# Editing a helical minibinder against a putative quinol monooxygenase

The target was a putative quinol monooxygenase from Gammaproteobacteria, and the sequence used may represent one domain of the protein.

Target sequence: MSEINVIATLHVVEYAKSEVKAQMKKLVTLSRAEAGCLRYDFYQIDTVGLPGIKNTGGDFTVIESWKNSNALKSHSESDHFTAFISHFSDAEMEITLQIIEKV

Starting binder: DDEDAAAVIAFIRARIELLRAIRRLLRQGDGSPAEIRRIERVVRAFRRAERRLLRALRRRRRRRRRRR

Computed backbone of the complex, before any changes:
């Protein structure tokens, strides 16, 4: 029913980072074309940091917004999602997911 | 809604684990009993997550009908 906002954080071994970026560009394009996709933005996490600011996780993040839970479910079942996940081993890429809501 | 979001995340996590297990089987599988048991555990976890999500979706439909 209500909009679902997701933060996906990717932890990627050094040798796989270039390929993750390449494959994610395809995933972004195809995900944005889904009828229920409101937002799908891919970022590299800045690991250098600033004084007093800690980088607490990950190498990349995706900020996603979906019309409803059915849209997100459909995304997770899509060929492009499946292809992206299947391209990498769990040793190469670990994914964490968080649902967030505006207050 | 928090319950719906939790159910969707659980489903997605379980599907990712299923896809990872399939990838391992296709690339590195040896057909051992230990590998088969691991895959069976992953499949069961996915089915539990799927049932959880389907129940949440049915409950949401009942609430929307009452609000009409």
């Amino acid at each position: 029913m209500s909009e679902i906002n997701v933060i996906a954080t990717l932890h990627v071994v050094e040798y796989a980072k270039s390929e993750v970026k390449a494959q994610m560009k395809k995933l972004v394009t195809l995900s944005r074309a889904e009828a229920g996709c409101l937002r799908y933005d891919f970022y590299q996490i800045d690991t250098v940091g600033l004084p007093g600011i800690k980088n607490t996780g990950g190498d990349f993040t995706v900020i996603e917004s979906w019309k409803n839970s059915n849209a997100l479910k459909s995304h997770s079942e899509s060929d492009h999602f499946t292809a992206f996940i299947s391209h990498f081993s769990d040793a190469e890429m670990e994914i964490t997911l968080q649902i967030i809501e505006k207050v | 809604d928090d319950e719906d979001a939790a159910a969707v995340i659980a489903f997605i996590r379980a599907r990712i684990e299923l896809l990872r297990a399939i990838r391992r089987l296709l690339r590195q599988g040896d057909g051992s009993p230990a590998e088969i048991r691991r895959i069976e555990r992953v499949v069961r976890a996915f089915r539990r997550a799927e049932r959880r999500l389907l129940r949440a979706l049915r409950r949401r439909r009942r609430r929307r009908r009452r609000r009409r």

The site combined a helical stretch of the target, from S69 to H87, with strand residues including V6, M93, L97 and I99, and a loop carrying F88, S89 and D90. The 68-residue binder laid its first helix across this surface, with the second helix touching the edge.

All structures and all effects on binding described here are computational estimates, not measurements. Each variant was compared with the parent sequence, meaning the best design up to that point. Replacements always refer to the binder.

## 1. R13E and R20E

Both arginines sat in the first helix. R13 only grazed target L97, while R20 lay against target S89 and D90 and hydrogen-bonded to the backbone of M93.

The pair was predicted to leave binding about the same, and the parent sequence stayed. E13 remained peripheral. E20 lost the backbone bond and put a negative charge beside target D90. That looks unfavorable, and the contacts do not explain why it was tolerated.

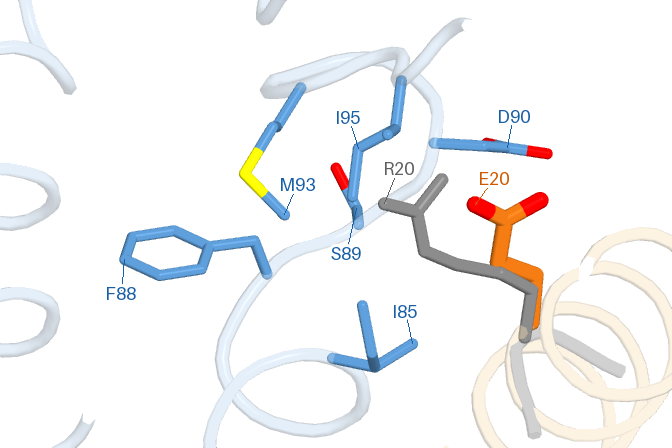
R20E near target S89, D90 and M93, with the old side chain in gray, the new one in orange and target residues in blue. The close-ups each come from a single predicted structure, whose polar contacts are dashed; the discussion ignores those that don't recur across predictions.

## 2. V8N and R13Y

V8 rested against target S69 and L72, and R13 brushed target L97.

This variant was predicted to destabilize the complex severely and was dropped. It yielded no reliable binding pose from which to read contacts. A polar asparagine may suit the surface of L72 poorly, but the bulky tyrosine could also have been responsible.

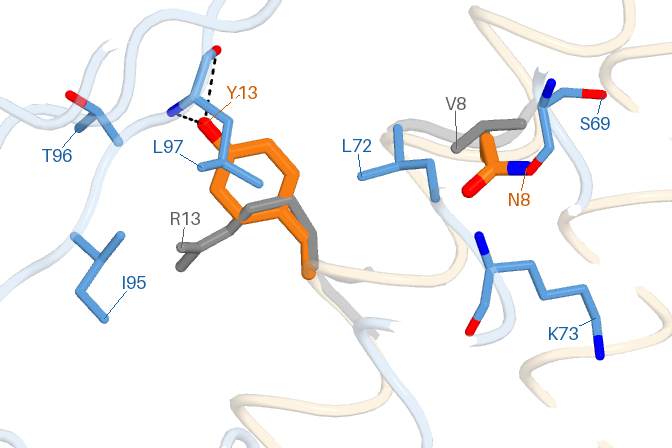
V8N and R13Y with target S69, L72, K73 and L97.

## 3. D2A and F11Y

Near the binder's N-terminus, D2 sat close to the like-charged target E101. F11 lay against target K73 and E77.

The modelled interaction got stronger, and both replacements entered the parent sequence. Y11 kept the ring's contacts and added a hydrogen bond to E77, while A2 made no lasting contact. The new hydroxyl, relief of charge repulsion, or both could account for the gain.

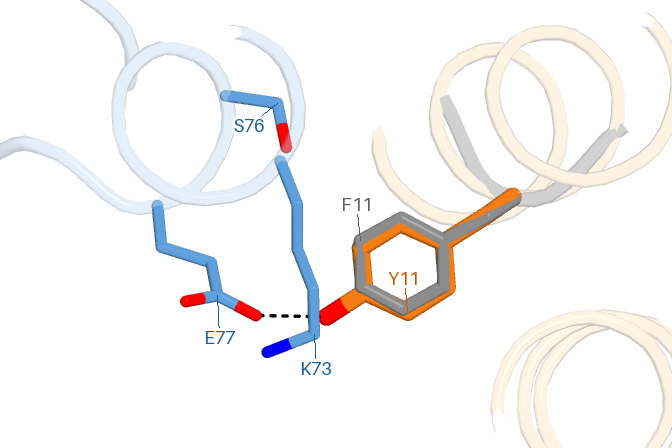
F11Y beside target K73, S76 and E77.

## 4. D4E

D4, early in the first helix, was only just within reach of target S69.

This replacement was predicted to strengthen binding and was carried forward. E4 settled against S69 and hydrogen-bonded to it. Glutamate has the same charge as aspartate but is one methylene longer, so the extra reach probably made the difference.

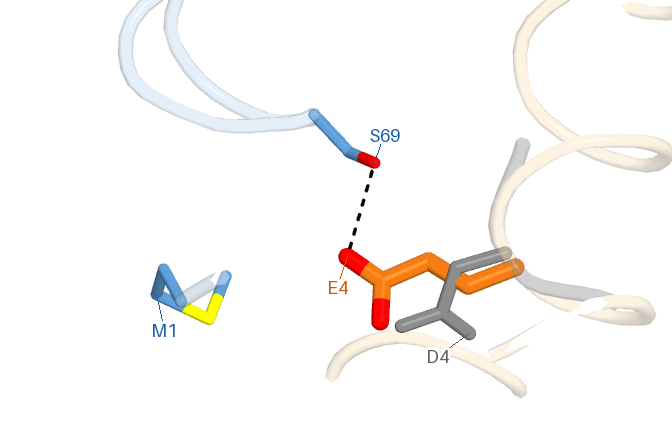
D4E with target M1 and S69.

## 5. L19V

L19 contacted T82 and I85 on the helical part of the target site.

Predicted binding hardly moved, so leucine stayed. V19 held both contacts and also reached target S86. A shorter hydrophobic side chain seemed sufficient to cover this patch.

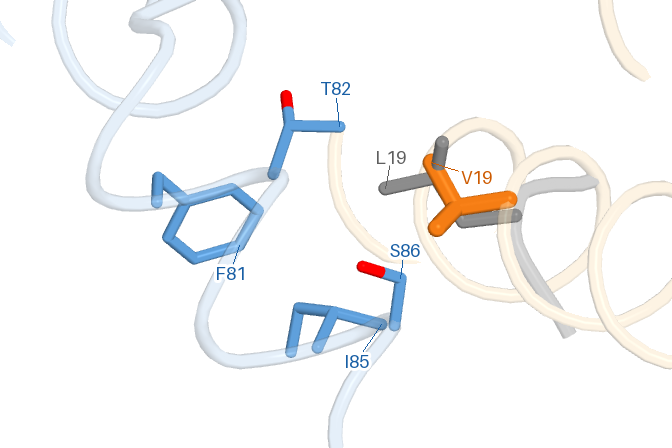
L19V among target F81, T82, I85 and S86.

## 6. R20K

In the current parent sequence, R20 leaned on target D90 and hydrogen-bonded to the backbone of M93.

Lysine was expected neither to help nor to hurt, and was not adopted. K20 formed a salt bridge with D90 but gave up the backbone bond. This could have been an even trade, although the earlier tolerance of glutamate suggests that the position simply mattered little.

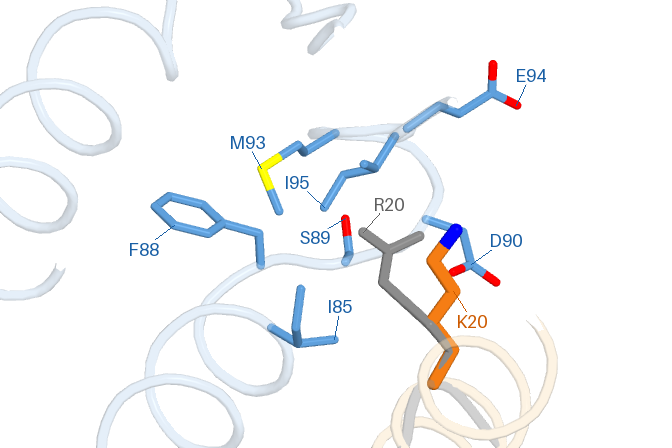
R20K near target D90 and M93.

## 7. I12V and L57Q

I12, in the first helix, nestled against target L72, S76 and L97. L57, in the second, touched target N70.

Together they were predicted to stabilize the complex, and the variant became the parent sequence. V12 kept the same partners, and Q57 hydrogen-bonded to target S69 and N70. Binder I9 also gained contact with target V6, as did binder L19 with target F81. Glutamine plausibly suited the polar edge, and valine may have let the helix sit closer, but neither was tested alone.

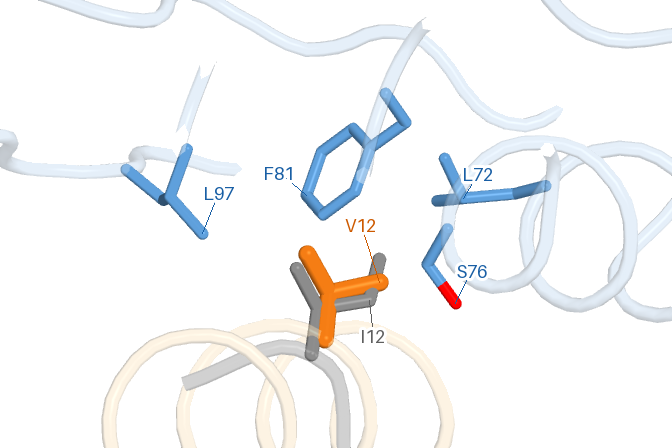
I12V among target L72, S76, F81 and L97.

## 8. R15I and L19V

R15 lay along target S76 and E77, hydrogen-bonding to the S76 backbone and to T82. L19 now touched target F81, T82 and I85.

The modelled interaction was about as strong as before, and the parent sequence was retained. I15 kept only its contact with S76, and V19 exchanged F81 for S86. Binder D1 gained a backbone hydrogen bond to target S2. The arginine's bonds may have been worth less than they looked, since polar groups at a surface can bond to water instead.

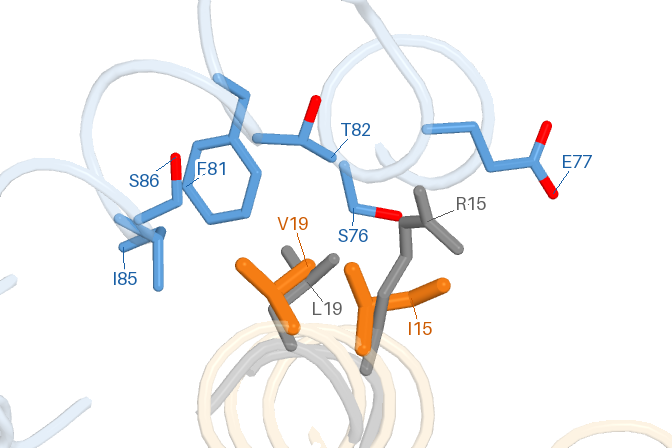
R15I and L19V with target S76, E77, F81, T82, I85 and S86.

## 9. R23E and L53M

R23 lay against target S86, F88 and S89, with hydrogen bonds to the backbones of S86 and F88. L53, in the second helix, rested on target K73.

The combination was predicted to weaken binding and was set aside. M53 still contacted K73, but E23 merely skimmed S86. Arginine can donate hydrogen bonds to backbone carbonyls and glutamate cannot, making position 23 the likelier cause, though methionine may have contributed.

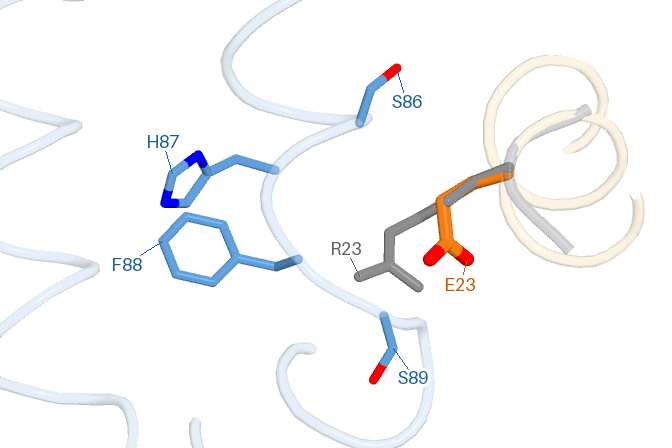
R23E beside target S86, H87, F88 and S89.

## 10. I9V and L19V

I9 met the target's strands at V6, L97 and I99, while L19 covered target F81, T82 and I85.

Shortening both made no clear difference to predicted binding, and neither replacement was kept. V9 lost target V6, V19 again traded F81 for S86, and binder I16 picked up target I95. Both valines preserved most of the hydrophobic contact, which probably sufficed.

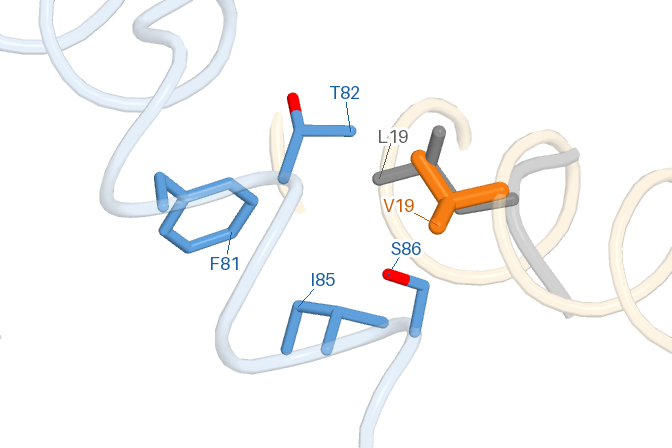
L19V with target F81, T82, I85 and S86.

## 11. R13V and E50D

R13 had a marginal contact with target L97. E50, in the second helix, had no persistent partner on the target.

The predicted stability of the complex was essentially unchanged, as was the parent sequence. V13 grazed L97 and D50 grazed target K73, while binder D1 again bonded through its backbone to target S2. Both edited positions were probably too peripheral for these changes to matter.

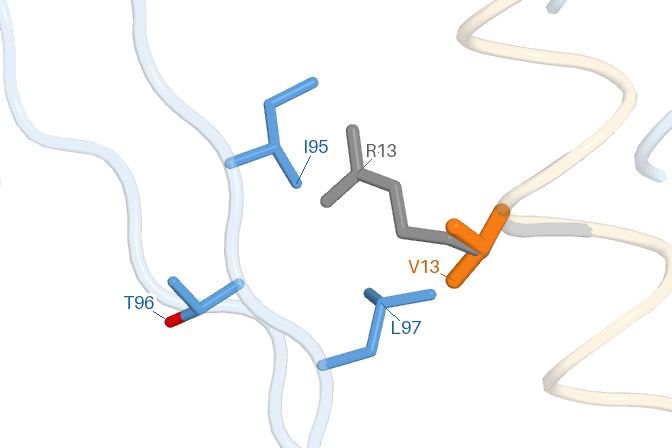
R13V near target I95, T96 and L97.

## 12. L19V

This replacement was tried alone again, now in a parent sequence whose L19 touched target F81 as well as T82 and I85.

The predicted effect was neutral, and leucine remained. V19 contacted T82, I85 and S86, and binder R15 slipped away from target E77. Contact between position 19 and F81 therefore appeared dispensable.

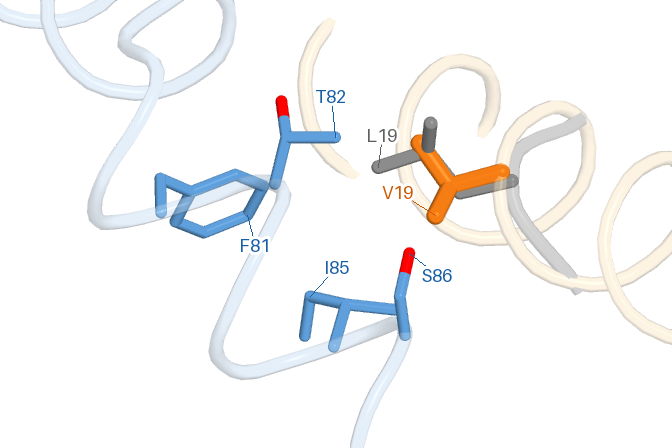
L19V against target F81, T82, I85 and S86.

## 13. A6V and R24Q

A6 was at the fringe of target I99, and R24 formed a salt bridge with target D90.

The modelled interaction got neither stronger nor weaker, so the variant was not taken forward. Binder V6 made fuller contact with I99, whereas Q24 had no regular partner. A hydrophobic gain may have offset the lost salt bridge, or both effects may have been small.

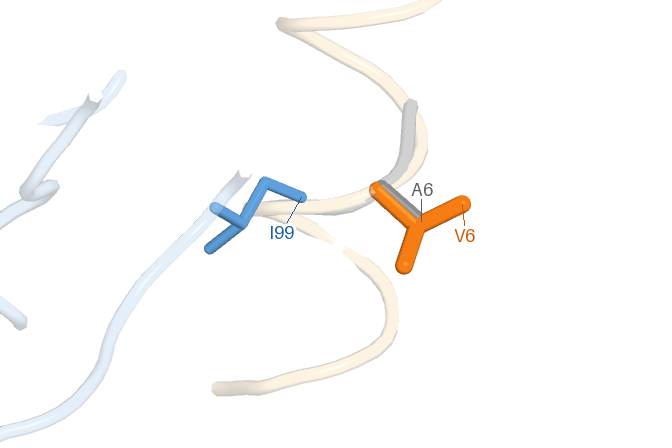
A6V next to target I99.

## 14. I9V and R61K

I9 contacted target V6, L97 and I99. R61, late in the second helix, lightly touched target N70.

Binding was predicted to stay level, and the parent sequence stood. V9 lost target V6, and K61 made no consistent contact. Binder V12 gained target F81, while binder Y11 no longer rested against target E77. These small shifts suggest an interface with some room to adjust.

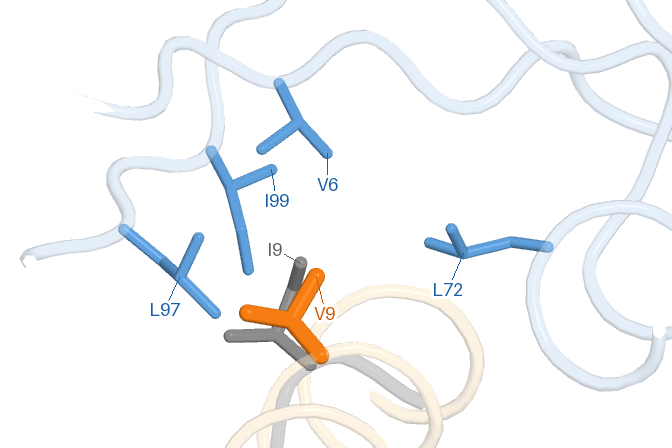
I9V with target V6, L72, L97 and I99.

## 15. I9V and R15I

I9 sat on target V6, L97 and I99, while R15 spanned target S76, E77 and T82.

Neither a gain nor a loss in binding was predicted, and both original residues stayed. V9 held L97 and I99. I15 contacted target S76 and F81, while binder L19 lost F81. Hydrophobic contact may have partly replaced the arginine's hydrogen bonds, though I15 had also been tolerated without reaching F81.

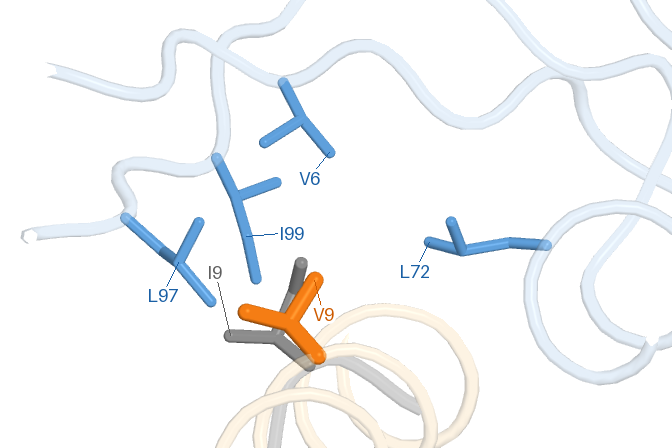
I9V near target V6, L97 and I99.

## 16. R15I and E50D

R15 hydrogen-bonded to target T82 and the S76 backbone and lay alongside E77. E50 did not regularly engage the target.

The complex was predicted to be about equally stable, so the parent sequence was kept. I15 touched only S76, and D50 brushed target K73. Binder L19 lost target F81, and binder R23 lost its bond to the target's F88 backbone. The contacts do not explain why these losses cost so little.

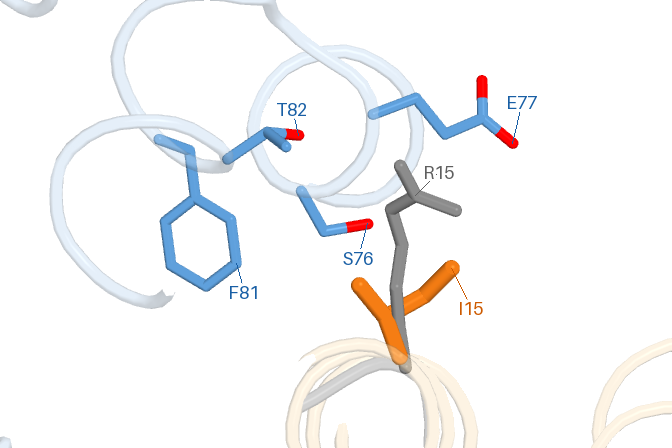
R15I with target S76, E77, F81 and T82.

## 17. I9V

Here the only change was to I9, the binder residue facing target V6, L97 and I99.

The modelled interaction held steady, and isoleucine was retained. V9 stayed on L97 and I99 but lost target V6, while binder V12 gained target F81. The methyl group that distinguishes isoleucine from valine appeared unnecessary here.

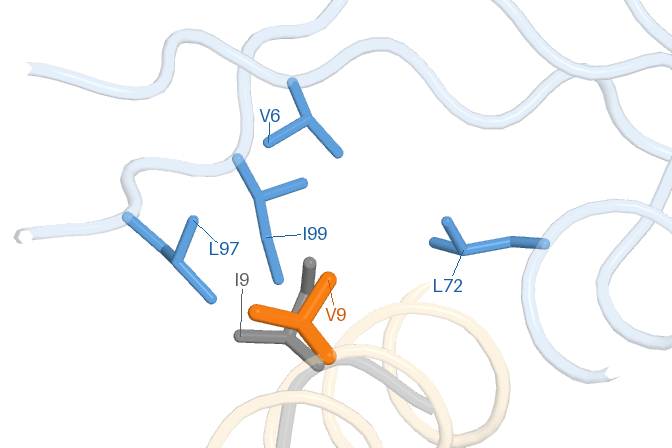
I9V among target V6, L72, L97 and I99.

## 18. A5Q and R23L

A5 sat against target I99. R23 contacted target S86, F88 and S89 and hydrogen-bonded to the backbone there.

These replacements were expected to hurt binding badly and were discarded. No trustworthy pose emerged. Glutamine may have been too large or polar for the space beside I99, and leucine cannot supply the arginine's hydrogen bonds. Either or both could have been responsible.

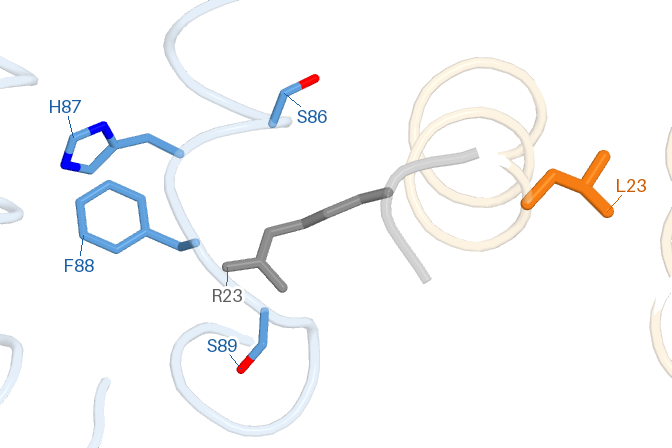
R23L, with the variant laid onto the earlier design's pose, near target S86, H87, F88 and S89.

## 19. R15K and R60M

R15 contacted target S76 and E77 and hydrogen-bonded to T82 and the S76 backbone. R60, in the second helix, had no stable target contact.

Predicted binding was much the same, and the parent sequence remained. K15 kept only S76, and M60 stayed unengaged. Binder D1 gained a backbone bond to target S2, binder V12 reached target F81, and binder Y11 eased off target E77. As with isoleucine, the result suggested that position 15 did not depend on arginine's hydrogen bonds.

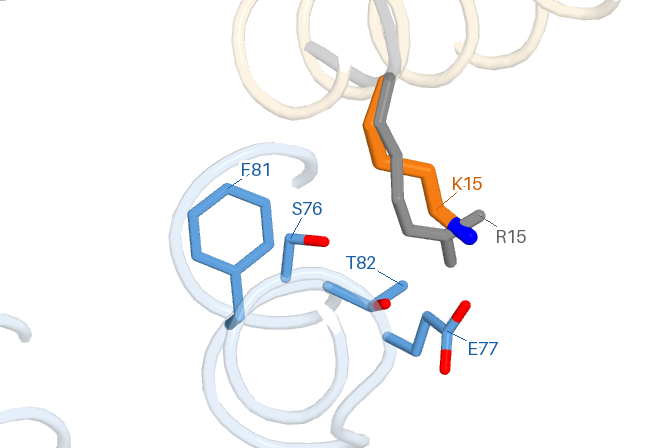
R15K beside target S76, E77, F81 and T82.

## The resulting design

The best design was variant 7, carrying D2A, D4E, F11Y, I12V and L57Q. It was predicted to bind far more strongly than the starting binder, with a confidently modelled interface.

Final binder: DAEEAAAVIAYVRARIELLRAIRRLLRQGDGSPAEIRRIERVVRAFRRAERRLLRAQRRRRRRRRRRR

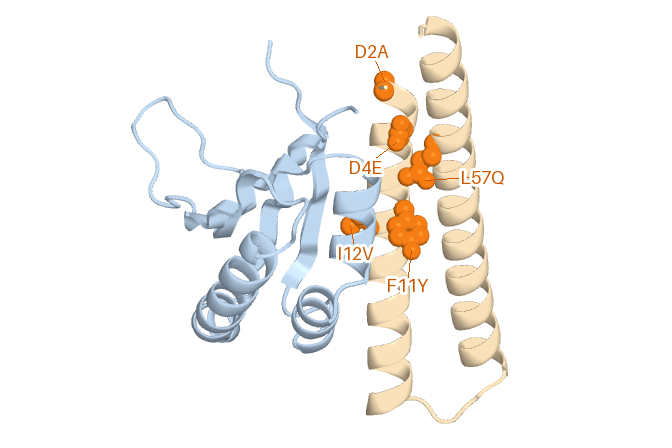
The whole final complex, with the target in pale blue, the binder in pale orange and side chains that differ from the start as orange spheres.

## What this target wants from a binder

The predictions favored a hydrophobic stripe along the binder's first helix. A5 and I9 covered the target's strands around L97 and I99, V8 and V12 met target L72, and I16 and L19 covered target F81 and I85. Moderate size was enough: valine served at position 12 and was tolerated at 9 and 19.

Around that stripe, they favored polar side chains long enough to reach a partner. Glutamate at position 4, bonding to target S69, was the only gain traced to a single replacement. Tyrosine at 11, facing target E77, and glutamine at 57, facing target S69 and N70, each arrived in a favorable pair. So did alanine at 2, which removed a negative charge near target E101.

The predictions also favored keeping arginine at 23 against the target backbone at S86 and F88, along with a small residue at 5 and a hydrophobic one at 8. Variants containing R23E, R23L, A5Q or V8N were all predicted to weaken binding, so these replacements are best avoided, although each came with a second change. By contrast, the arginines at 15, 20 and 24 could be replaced at little predicted cost despite their hydrogen bonds or salt bridge.